# Mutations in a nanobody directed at a GYD domain-containing protein

The target is a GYD domain-containing protein from Natrialbaceae: MPTYVTLWQYTQQGAQTIRESPERINRIEERFAEVGGELREFYMLMGRYDTITISEFPDDETAAQAILSVTEDGNVSSETSKAFSRESTRALLDGLP

The starting nanobody, numbered sequentially along its chain, is: EVQLVESGGGLVQPGGSLRLSCAASGFTFSDFAMSWVRQAPGKGLEWIGRIDDDGDTEYNPSLKSLVTISRDNSKNTLYLQMNSLRAEDTATYYCARLSSVSGRARYWGQGTTVTVSS

Computed backbone of the complex, before any changes:
């Protein structure tokens, strides 16, 4: 499955209820699994961004919908990149025109 | 599609041994920690143990002397070896794939039933 890296920032609402974050992460993992995706990694960050996730989804549309459903809750905003593993990167570079 | 299929259950006499298998498909087996749990009739789930992707194991302390979990990544198969079986070991045994984020089981097999009886 394609891999996605998402950087999250707490909104004012998310920051004011930050103690709920561990439970919110559990619900997000369940939500991702329900649409055929998987939450692979999670870290809380110090700096411009507040958290990072690494996830897999069957396609870009499913990834976009899953991430929008999280931002719709109003606790975070997101920046998402489609990511390529070391193995996928090797295949991409081998196939350059 | 993640699929987990347990096998090897059946009737065994007290004091006997049994090896259960869990065949995995639909994911990269070698990337995931795996677990065994069981459910005796009319009881809740009891955790047996886990094995991580590099083969390190952790067991329920009450079962540690009776069970060994192993994996064969070349066959996409998880194993549970049980020894010195007792009537209280009668249960349905499930394998599970664990989340790398929460450590919770997200995918389960249908289970295989072990009956320990004379």
């Amino acid at each position: 499955m394609p891999t996605y890296v998402t950087l999250w920032q707490y909104t004012q609402q998310g920051a004011q209820t930050i103690r709920e974050s561990p439970e919110r992460i559990n619900r997000i993992e369940e939500r991702f699994a329900e649409v055929g995706g998987e939450l692979r990694e999670f870290y809380m960050l110090m700096g411009r961004y507040d958290t990072i996730t690494i996830s897999e989804f069957p396609d870009d549309e499913t990834a976009a919908q899953a991430i929008l459903s999280v931002t719709e809750d109003g606790n975070v905003s997101s920046e998402t990149s489609k990511a390529f593993s070391r193995e996928s990167t090797r295949a991409l570079l081998d196939g350059l025109p | 599609e993640v699929q987990l299929v347990e096998s090897g259950g059946g009737l065994v006499q007290p004091g006997g041994s049994l090896r259960l298998s869990c065949a995995a498909s639909g994911f990269t087996f070698s990337d995931f920690a795996m677990s065994w749990v069981r459910q005796a009739p009319g009881k809740g789930l009891e955790w047996i143990g886990r094995i991580d992707d590099d083969g390190d194991t952790e067991y329920n302390p009450s079962l540690k002397s009776l069970v060994t979990i192993s994996r064969d990544n070349s066959k996409n198969t998880l194993y549970l070896q049980m020894n010195s079986l007792r009537a209280e070991d009668t249960a349905t045994y499930y394998c599970a794939r664990l989340s790398s984020v929460s450590g919770r089981a997200r995918y389960w097999g249908q289970g295989t039933t072990v009956t320990v009886s004379s």

All effects described here are assessed at the interfaces of computer-predicted structures, so neither structures nor outcomes are measured.

Trial 1. The first mutation is Phe32 to Arg in the binder's CDR1, replacing a ring that rests against target Glu38 and Arg40. Computed binding goes down, and the starting design remains the running best. The variant has no reliably predicted placement, so contacts cannot explain the loss.

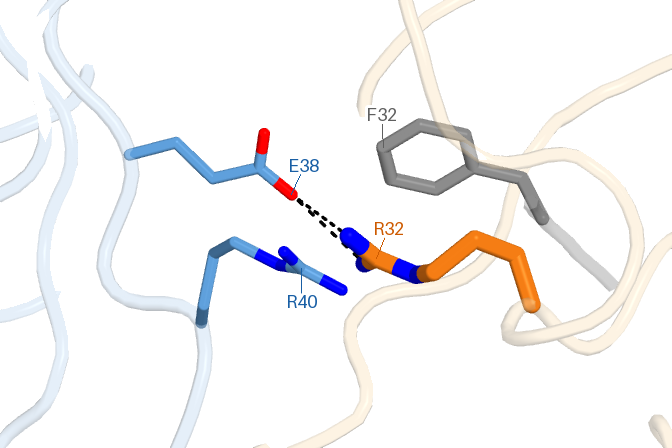
Phe32 to Arg beside target Glu38 and Arg40, with the old side chain gray, the new one orange and target residues blue. Dashes in these pictures mark polar contacts in a single prediction; the text counts only contacts that most of the models share.

Trial 2. Phe32 to Ser is paired with Ser99 to Lys in CDR3, where the serine hydrogen-bonds to target Glu29. The result is a poorer predicted binder. Its position on the target is uncertain, and neither mutation can be blamed alone.

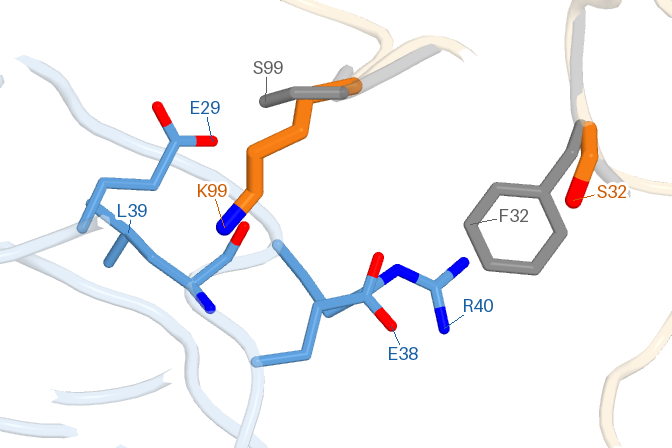
Phe32 to Ser and Ser99 to Lys, overlaid on the earlier pose, with target Glu29, Glu38, Leu39 and Arg40.

Trial 3. In CDR3, Arg106 to Leu replaces a salt bridge partner of target Glu30, and Tyr107 to Trp enlarges a ring that only grazes target Ala33 and Gly37. Computed binding goes up, and both mutations enter the running best. Leu106 lies against target Glu29 and Trp107 against Ala33 and Glu38, while binder Arg104 gains contacts with target Glu30 and the Asn26 backbone. Better packing along the target helix may be responsible, though the two mutations are not separated here.

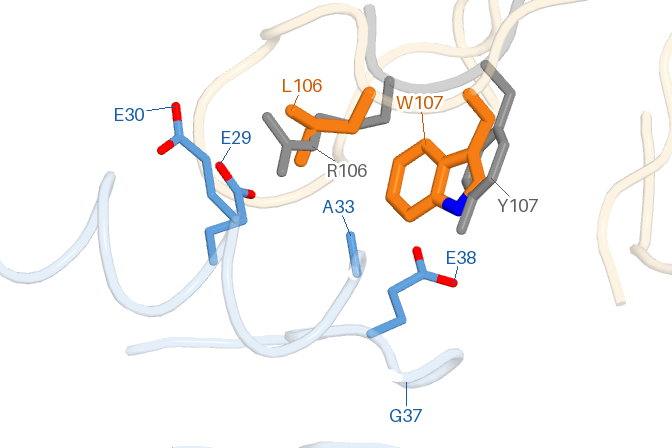
Arg106 to Leu and Tyr107 to Trp, with target Glu29, Glu30, Ala33, Gly37 and Glu38.

Trial 4. Ser99 to Thr adds a methyl group beside the hydroxyl that bonds to target Glu29. Computed binding is essentially unchanged, so serine stays. Threonine keeps the bond, and binder Ser100 gains hydrogen bonds to target Glu29 and Glu38. Losses nearby, including the salt bridge from binder Arg104 to target Glu29, may offset these gains.

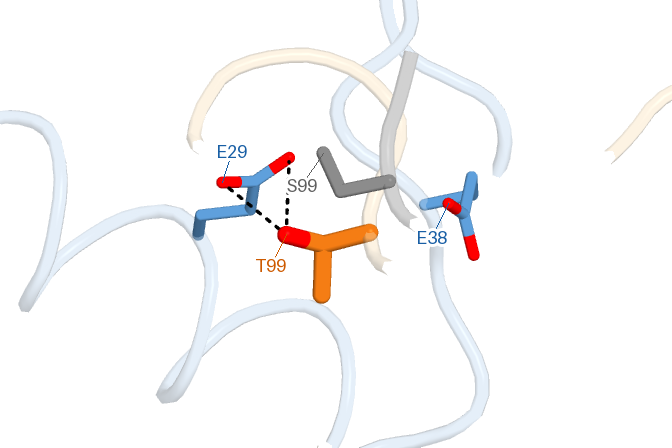
Ser99 to Thr, with target Glu29 and Glu38.

Trial 5. Val101 to Asn alters a CDR3 residue lying against the target strand at Leu39, Arg40 and Glu41. This variant is expected to be a weaker binder. Asparagine retains only the Leu39 contact, suggesting that a polar amide covers the strand less well than valine.

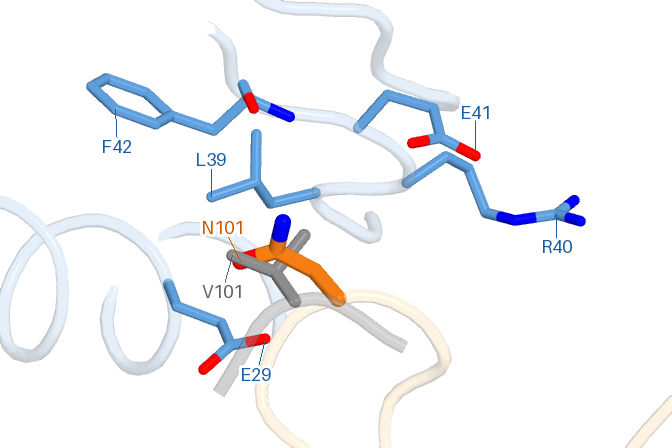
Val101 to Asn, with target Glu29 and Leu39 through Phe42.

Trial 6. Ser99 to Arg and Leu106 to Arg put positive charges at two positions touching target Glu29. By the model, the design is far less likely to bind. No dependable arrangement emerges, so it is unclear why charges that seem complementary fare badly.

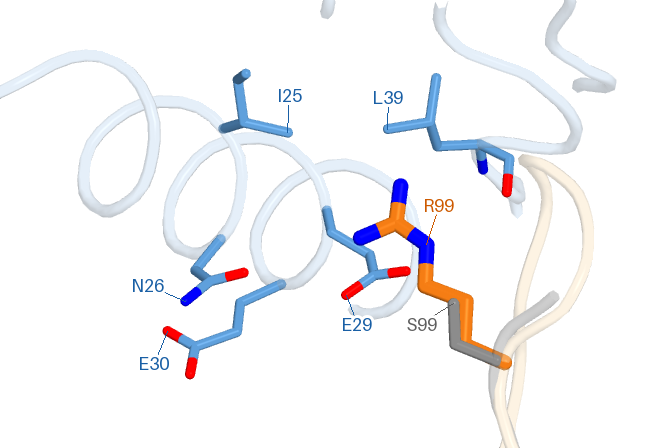
Ser99 to Arg, overlaid on the earlier pose, with target Ile25, Asn26, Glu29, Glu30 and Leu39.

Trial 7. Arg104 to Tyr replaces a CDR3 residue that forms salt bridges with target Glu29 and Glu30 and hydrogen-bonds to the Asn26 backbone. Computed binding falls. Tyrosine still touches and hydrogen-bonds to Asn26, but a neutral ring cannot form the salt bridges, which probably accounts for the decline.

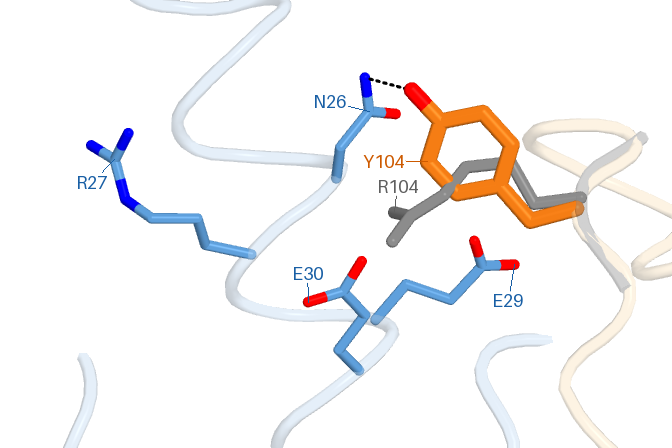
Arg104 to Tyr, with target Asn26, Arg27, Glu29 and Glu30.

Trial 8. Val101 to Trp puts a large ring where valine meets target Leu39, Arg40 and Glu41. The variant is a poorer predicted binder. Tryptophan keeps Leu39 and reaches target Ile25, Glu29 and Phe42, but leaves Arg40 and Glu41. A compact fit against the strand seems to matter more than added hydrophobic surface.

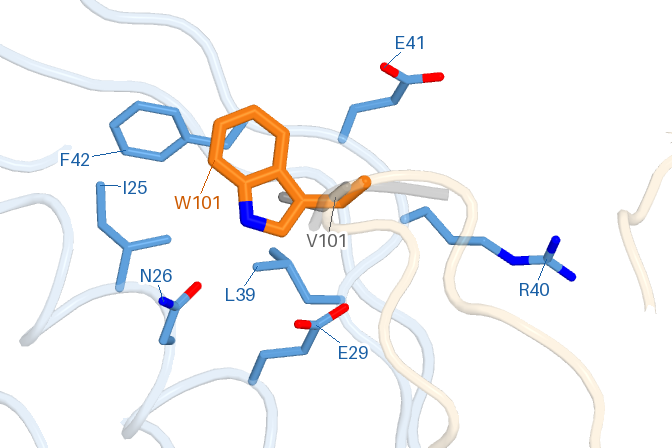
Val101 to Trp, with target Ile25, Asn26, Glu29 and Leu39 through Phe42.

Trial 9. Ser102 to Thr modifies another CDR3 residue that hydrogen-bonds to target Glu29. Computed binding holds about level, and the running best is retained. Threonine preserves the bond and adds packing on Glu29, so its methyl group appears tolerated without being useful.

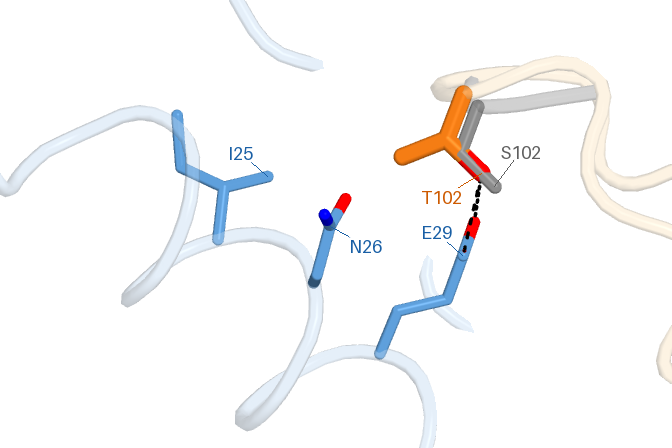
Ser102 to Thr, with target Ile25, Asn26 and Glu29.

Trial 10. Ser99 to Arg and Val101 to Trp together enlarge residues that contact target Glu29 and the Leu39 to Glu41 stretch, respectively. Computed binding drops sharply. The complex cannot be modelled with confidence, but since tryptophan alone costs less, the arginine probably adds to the damage.

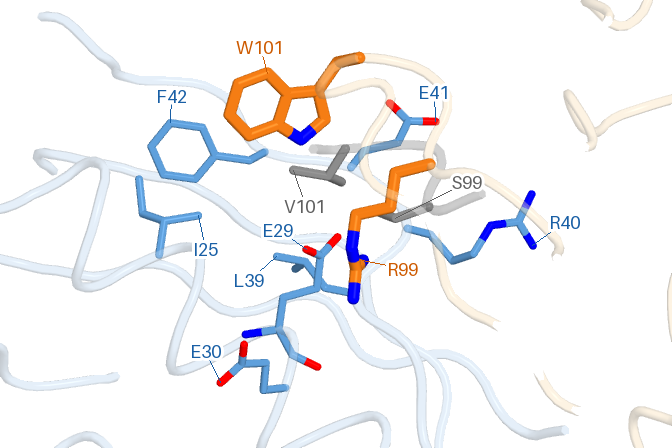
Ser99 to Arg and Val101 to Trp, overlaid on the earlier pose, with target residues including Glu29 and Leu39 through Phe42.

Trial 11. Arg97 to Tyr changes the CDR3 residue that forms a salt bridge with target Glu38. A much weaker binder is expected. No trustworthy placement is found, which is consistent with this charge pair anchoring the loop, although only one replacement is tested.

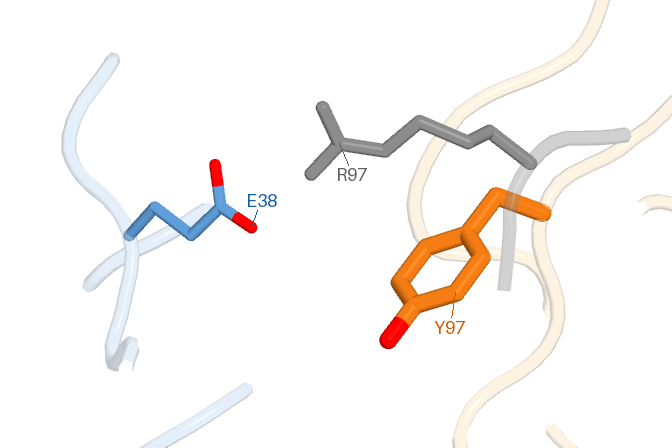
Arg97 to Tyr, overlaid on the earlier pose, with target Glu38.

Trial 12. Ser99 to Arg is made alone, exchanging the hydroxyl bonded to target Glu29 for a long, charged side chain. The model rates the design far less likely to bind. It yields no settled pose, but the tolerance of threonine suggests that arginine is too large for this position, whatever its charge offers.

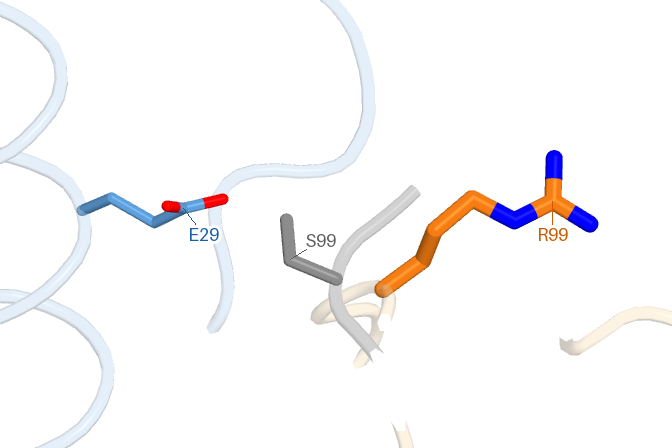
Ser99 to Arg, overlaid on the earlier pose, with target Glu29.

Trial 13. Leu106 to Tyr and Trp107 to Ile reverse the order of an aliphatic residue touching target Glu29 and an aromatic one touching Ala33 and Glu38. The outcome is a far poorer predicted binder. Its docking is uncertain; side-chain shape may matter at either position or both.

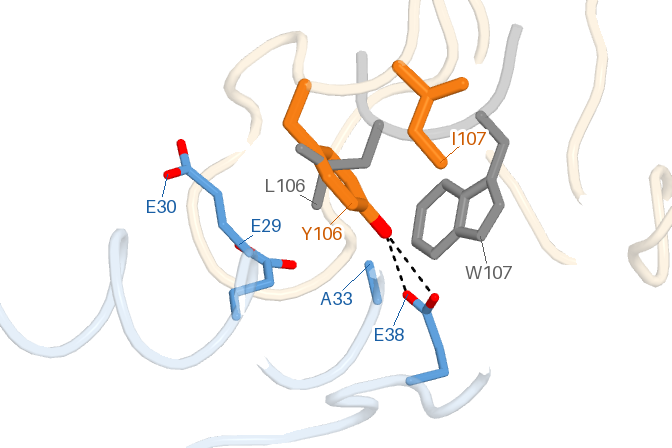
Leu106 to Tyr and Trp107 to Ile, with target Glu29, Glu30, Ala33 and Glu38.

Trial 14. Phe32 to Tyr adds a hydroxyl to a ring that, in the running best, only brushes target Glu38 and Arg40. Computed binding scarcely moves, and the mutation is not kept. Tyrosine rests on Glu38 and hydrogen-bonds to it, perhaps gaining little over the water it would displace.

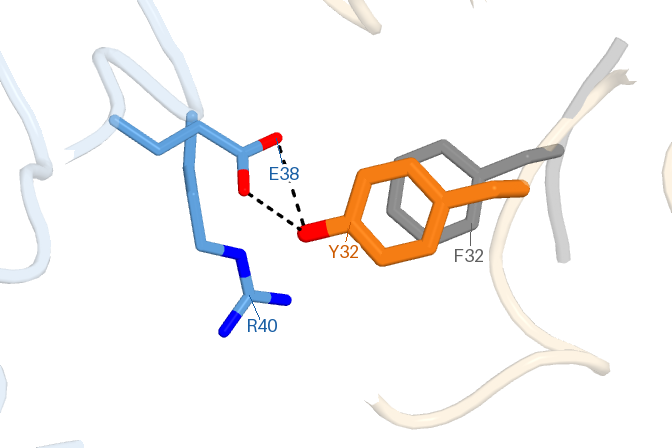
Phe32 to Tyr, with target Glu38 and Arg40.

Trial 15. Phe32 to Arg replaces the same ring near target Glu38 and Arg40, now in a binder carrying Leu106 and Trp107. This design is expected to be a stronger binder and becomes the running best. Arg32 lies against both target residues and forms salt bridges with Glu38 and Glu56, which apparently outweigh the like charge of Arg40. The contrast with trial 1 suggests that the benefit depends on how CDR3 seats the binder.

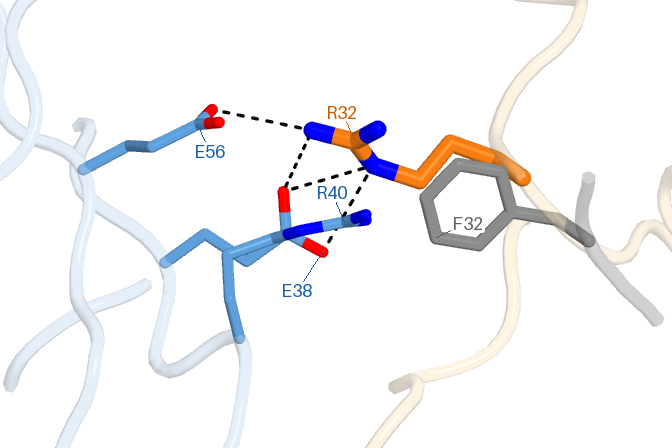
Phe32 to Arg, with target Glu38, Arg40 and Glu56.

Trial 16. Ser99 to Gly removes a side chain that hydrogen-bonds to target Glu29. Computed binding rises, and glycine is carried forward. Gly99 itself hardly meets the target, but binder Ser100 now bonds to target Glu29 through its backbone, hydrogen-bonds to Glu38 and lies against Arg40. Ser100 gives up its bond to the Arg40 backbone, and binder Arg104 loses its links to target Glu29 and the Asn26 backbone. Glycine may let the loop settle with less strain; contacts alone do not explain the gain, since threonine produces a similar rearrangement without benefit.

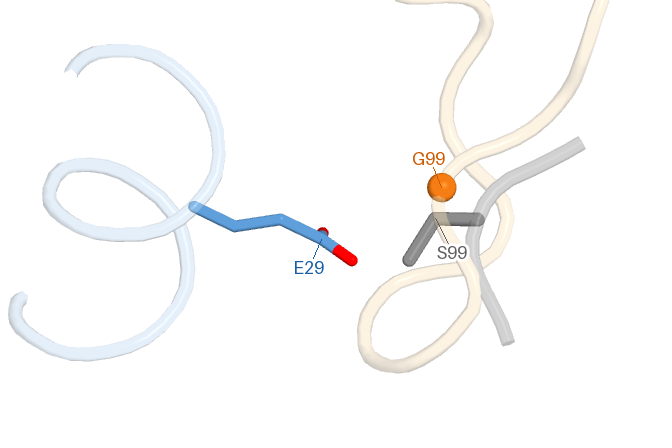
Ser99 to Gly, with target Glu29.

Trial 17. Val101 to His replaces a residue that now touches target Leu39, Glu41 and Phe42 and bonds to Glu29 through its backbone. Computed binding goes down steeply. Histidine keeps the backbone bond and Leu39, but trades the other strand contacts for target Ile25, Asn26 and Glu29, while binder Ser100 loses contacts with target Glu38 and Arg40. As with tryptophan, the ring seems to be displaced toward the helix.

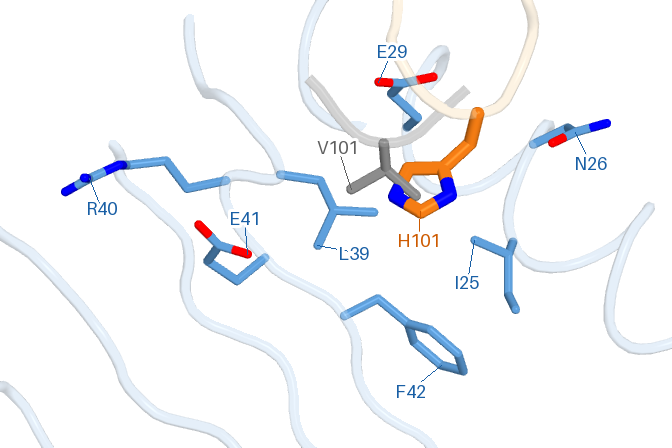
Val101 to His, with target Ile25, Asn26, Glu29 and Leu39 through Phe42.

Trial 18. Leu106 to Arg restores the starting residue where leucine now covers target Glu29, Glu30 and Ala33. By the model, binding becomes much less likely. Arg106 forms salt bridges with both glutamates and bonds to the target Asn26 backbone, but binder Arg104 loses its bridge to Glu30. The arginines may compete for one acidic patch, whereas leucine supplies nonpolar packing. This single mutation supports a role for Leu106 in the gain of trial 3.

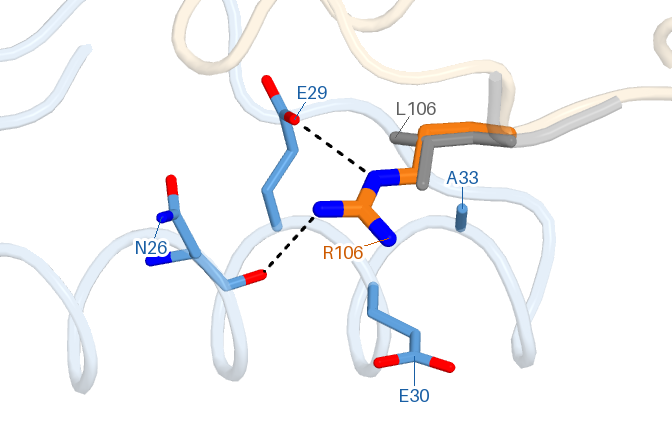
Leu106 to Arg, with target Asn26, Glu29, Glu30 and Ala33.

Trial 19. Ser30 to Glu, at a CDR1 position with no consistent target contact, accompanies Trp107 to Tyr, where the ring rests on target Ala33. The pair gives a much poorer predicted binder. Glu30 of the binder finds no steady partner and Tyr107 still touches Ala33, so the contacts leave the loss unexplained. Either the smaller ring or added negative charge facing an acidic target could contribute.

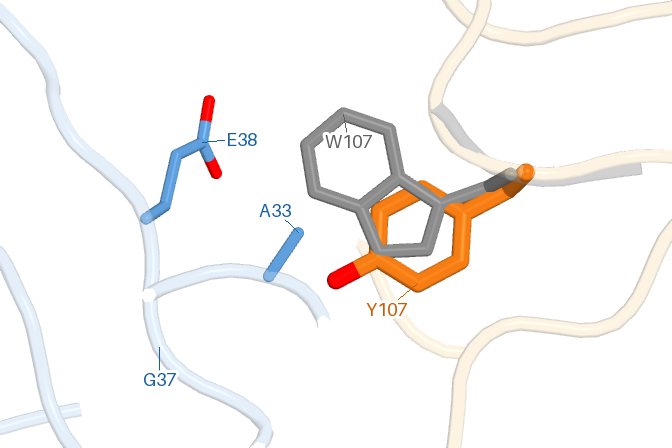
Trp107 to Tyr, with target Ala33, Gly37 and Glu38.

The best design overall comes from trial 16 and combines Phe32 to Arg, Ser99 to Gly, Arg106 to Leu and Tyr107 to Trp. It is a far better predicted binder than the start, with a confidently modelled interface. Its sequence is: EVQLVESGGGLVQPGGSLRLSCAASGFTFSDRAMSWVRQAPGKGLEWIGRIDDDGDTEYNPSLKSLVTISRDNSKNTLYLQMNSLRAEDTATYYCARLGSVSGRALWWGQGTTVTVSS

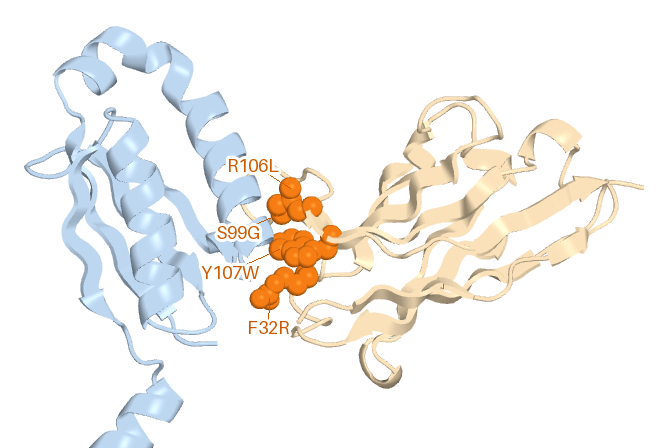
The final complex, with the target pale blue, the binder pale orange and side chains that differ from the start as orange spheres.

Against this target, the predictions favor positive charge at particular sites. Binder Arg97 and Arg32 pair with target Glu38, although Arg32 helps only in the background containing Leu106 and Trp107, and binder Arg104 pairs with target Glu23 and Glu30. Between these sites they favor a compact CDR3: glycine at 99, a small hydrophobic valine at 101 against the target strand, and small hydroxyl residues at 100 and 102, with the backbone of 100 to 102 bonding to target Glu29. Serine at 100 is supported by its contacts alone, as it is never mutated. Along the target helix near Ala33, they favor leucine at 106 and, less certainly because it is never varied alone, tryptophan at 107.

The predictions argue against arginine at 99 or 106, an amide or a ring at 101, and tyrosine in place of the arginines at 97 or 104. Although the site is rich in glutamates, an added positive charge appears to raise computed binding only where it fits without disturbing its neighbors.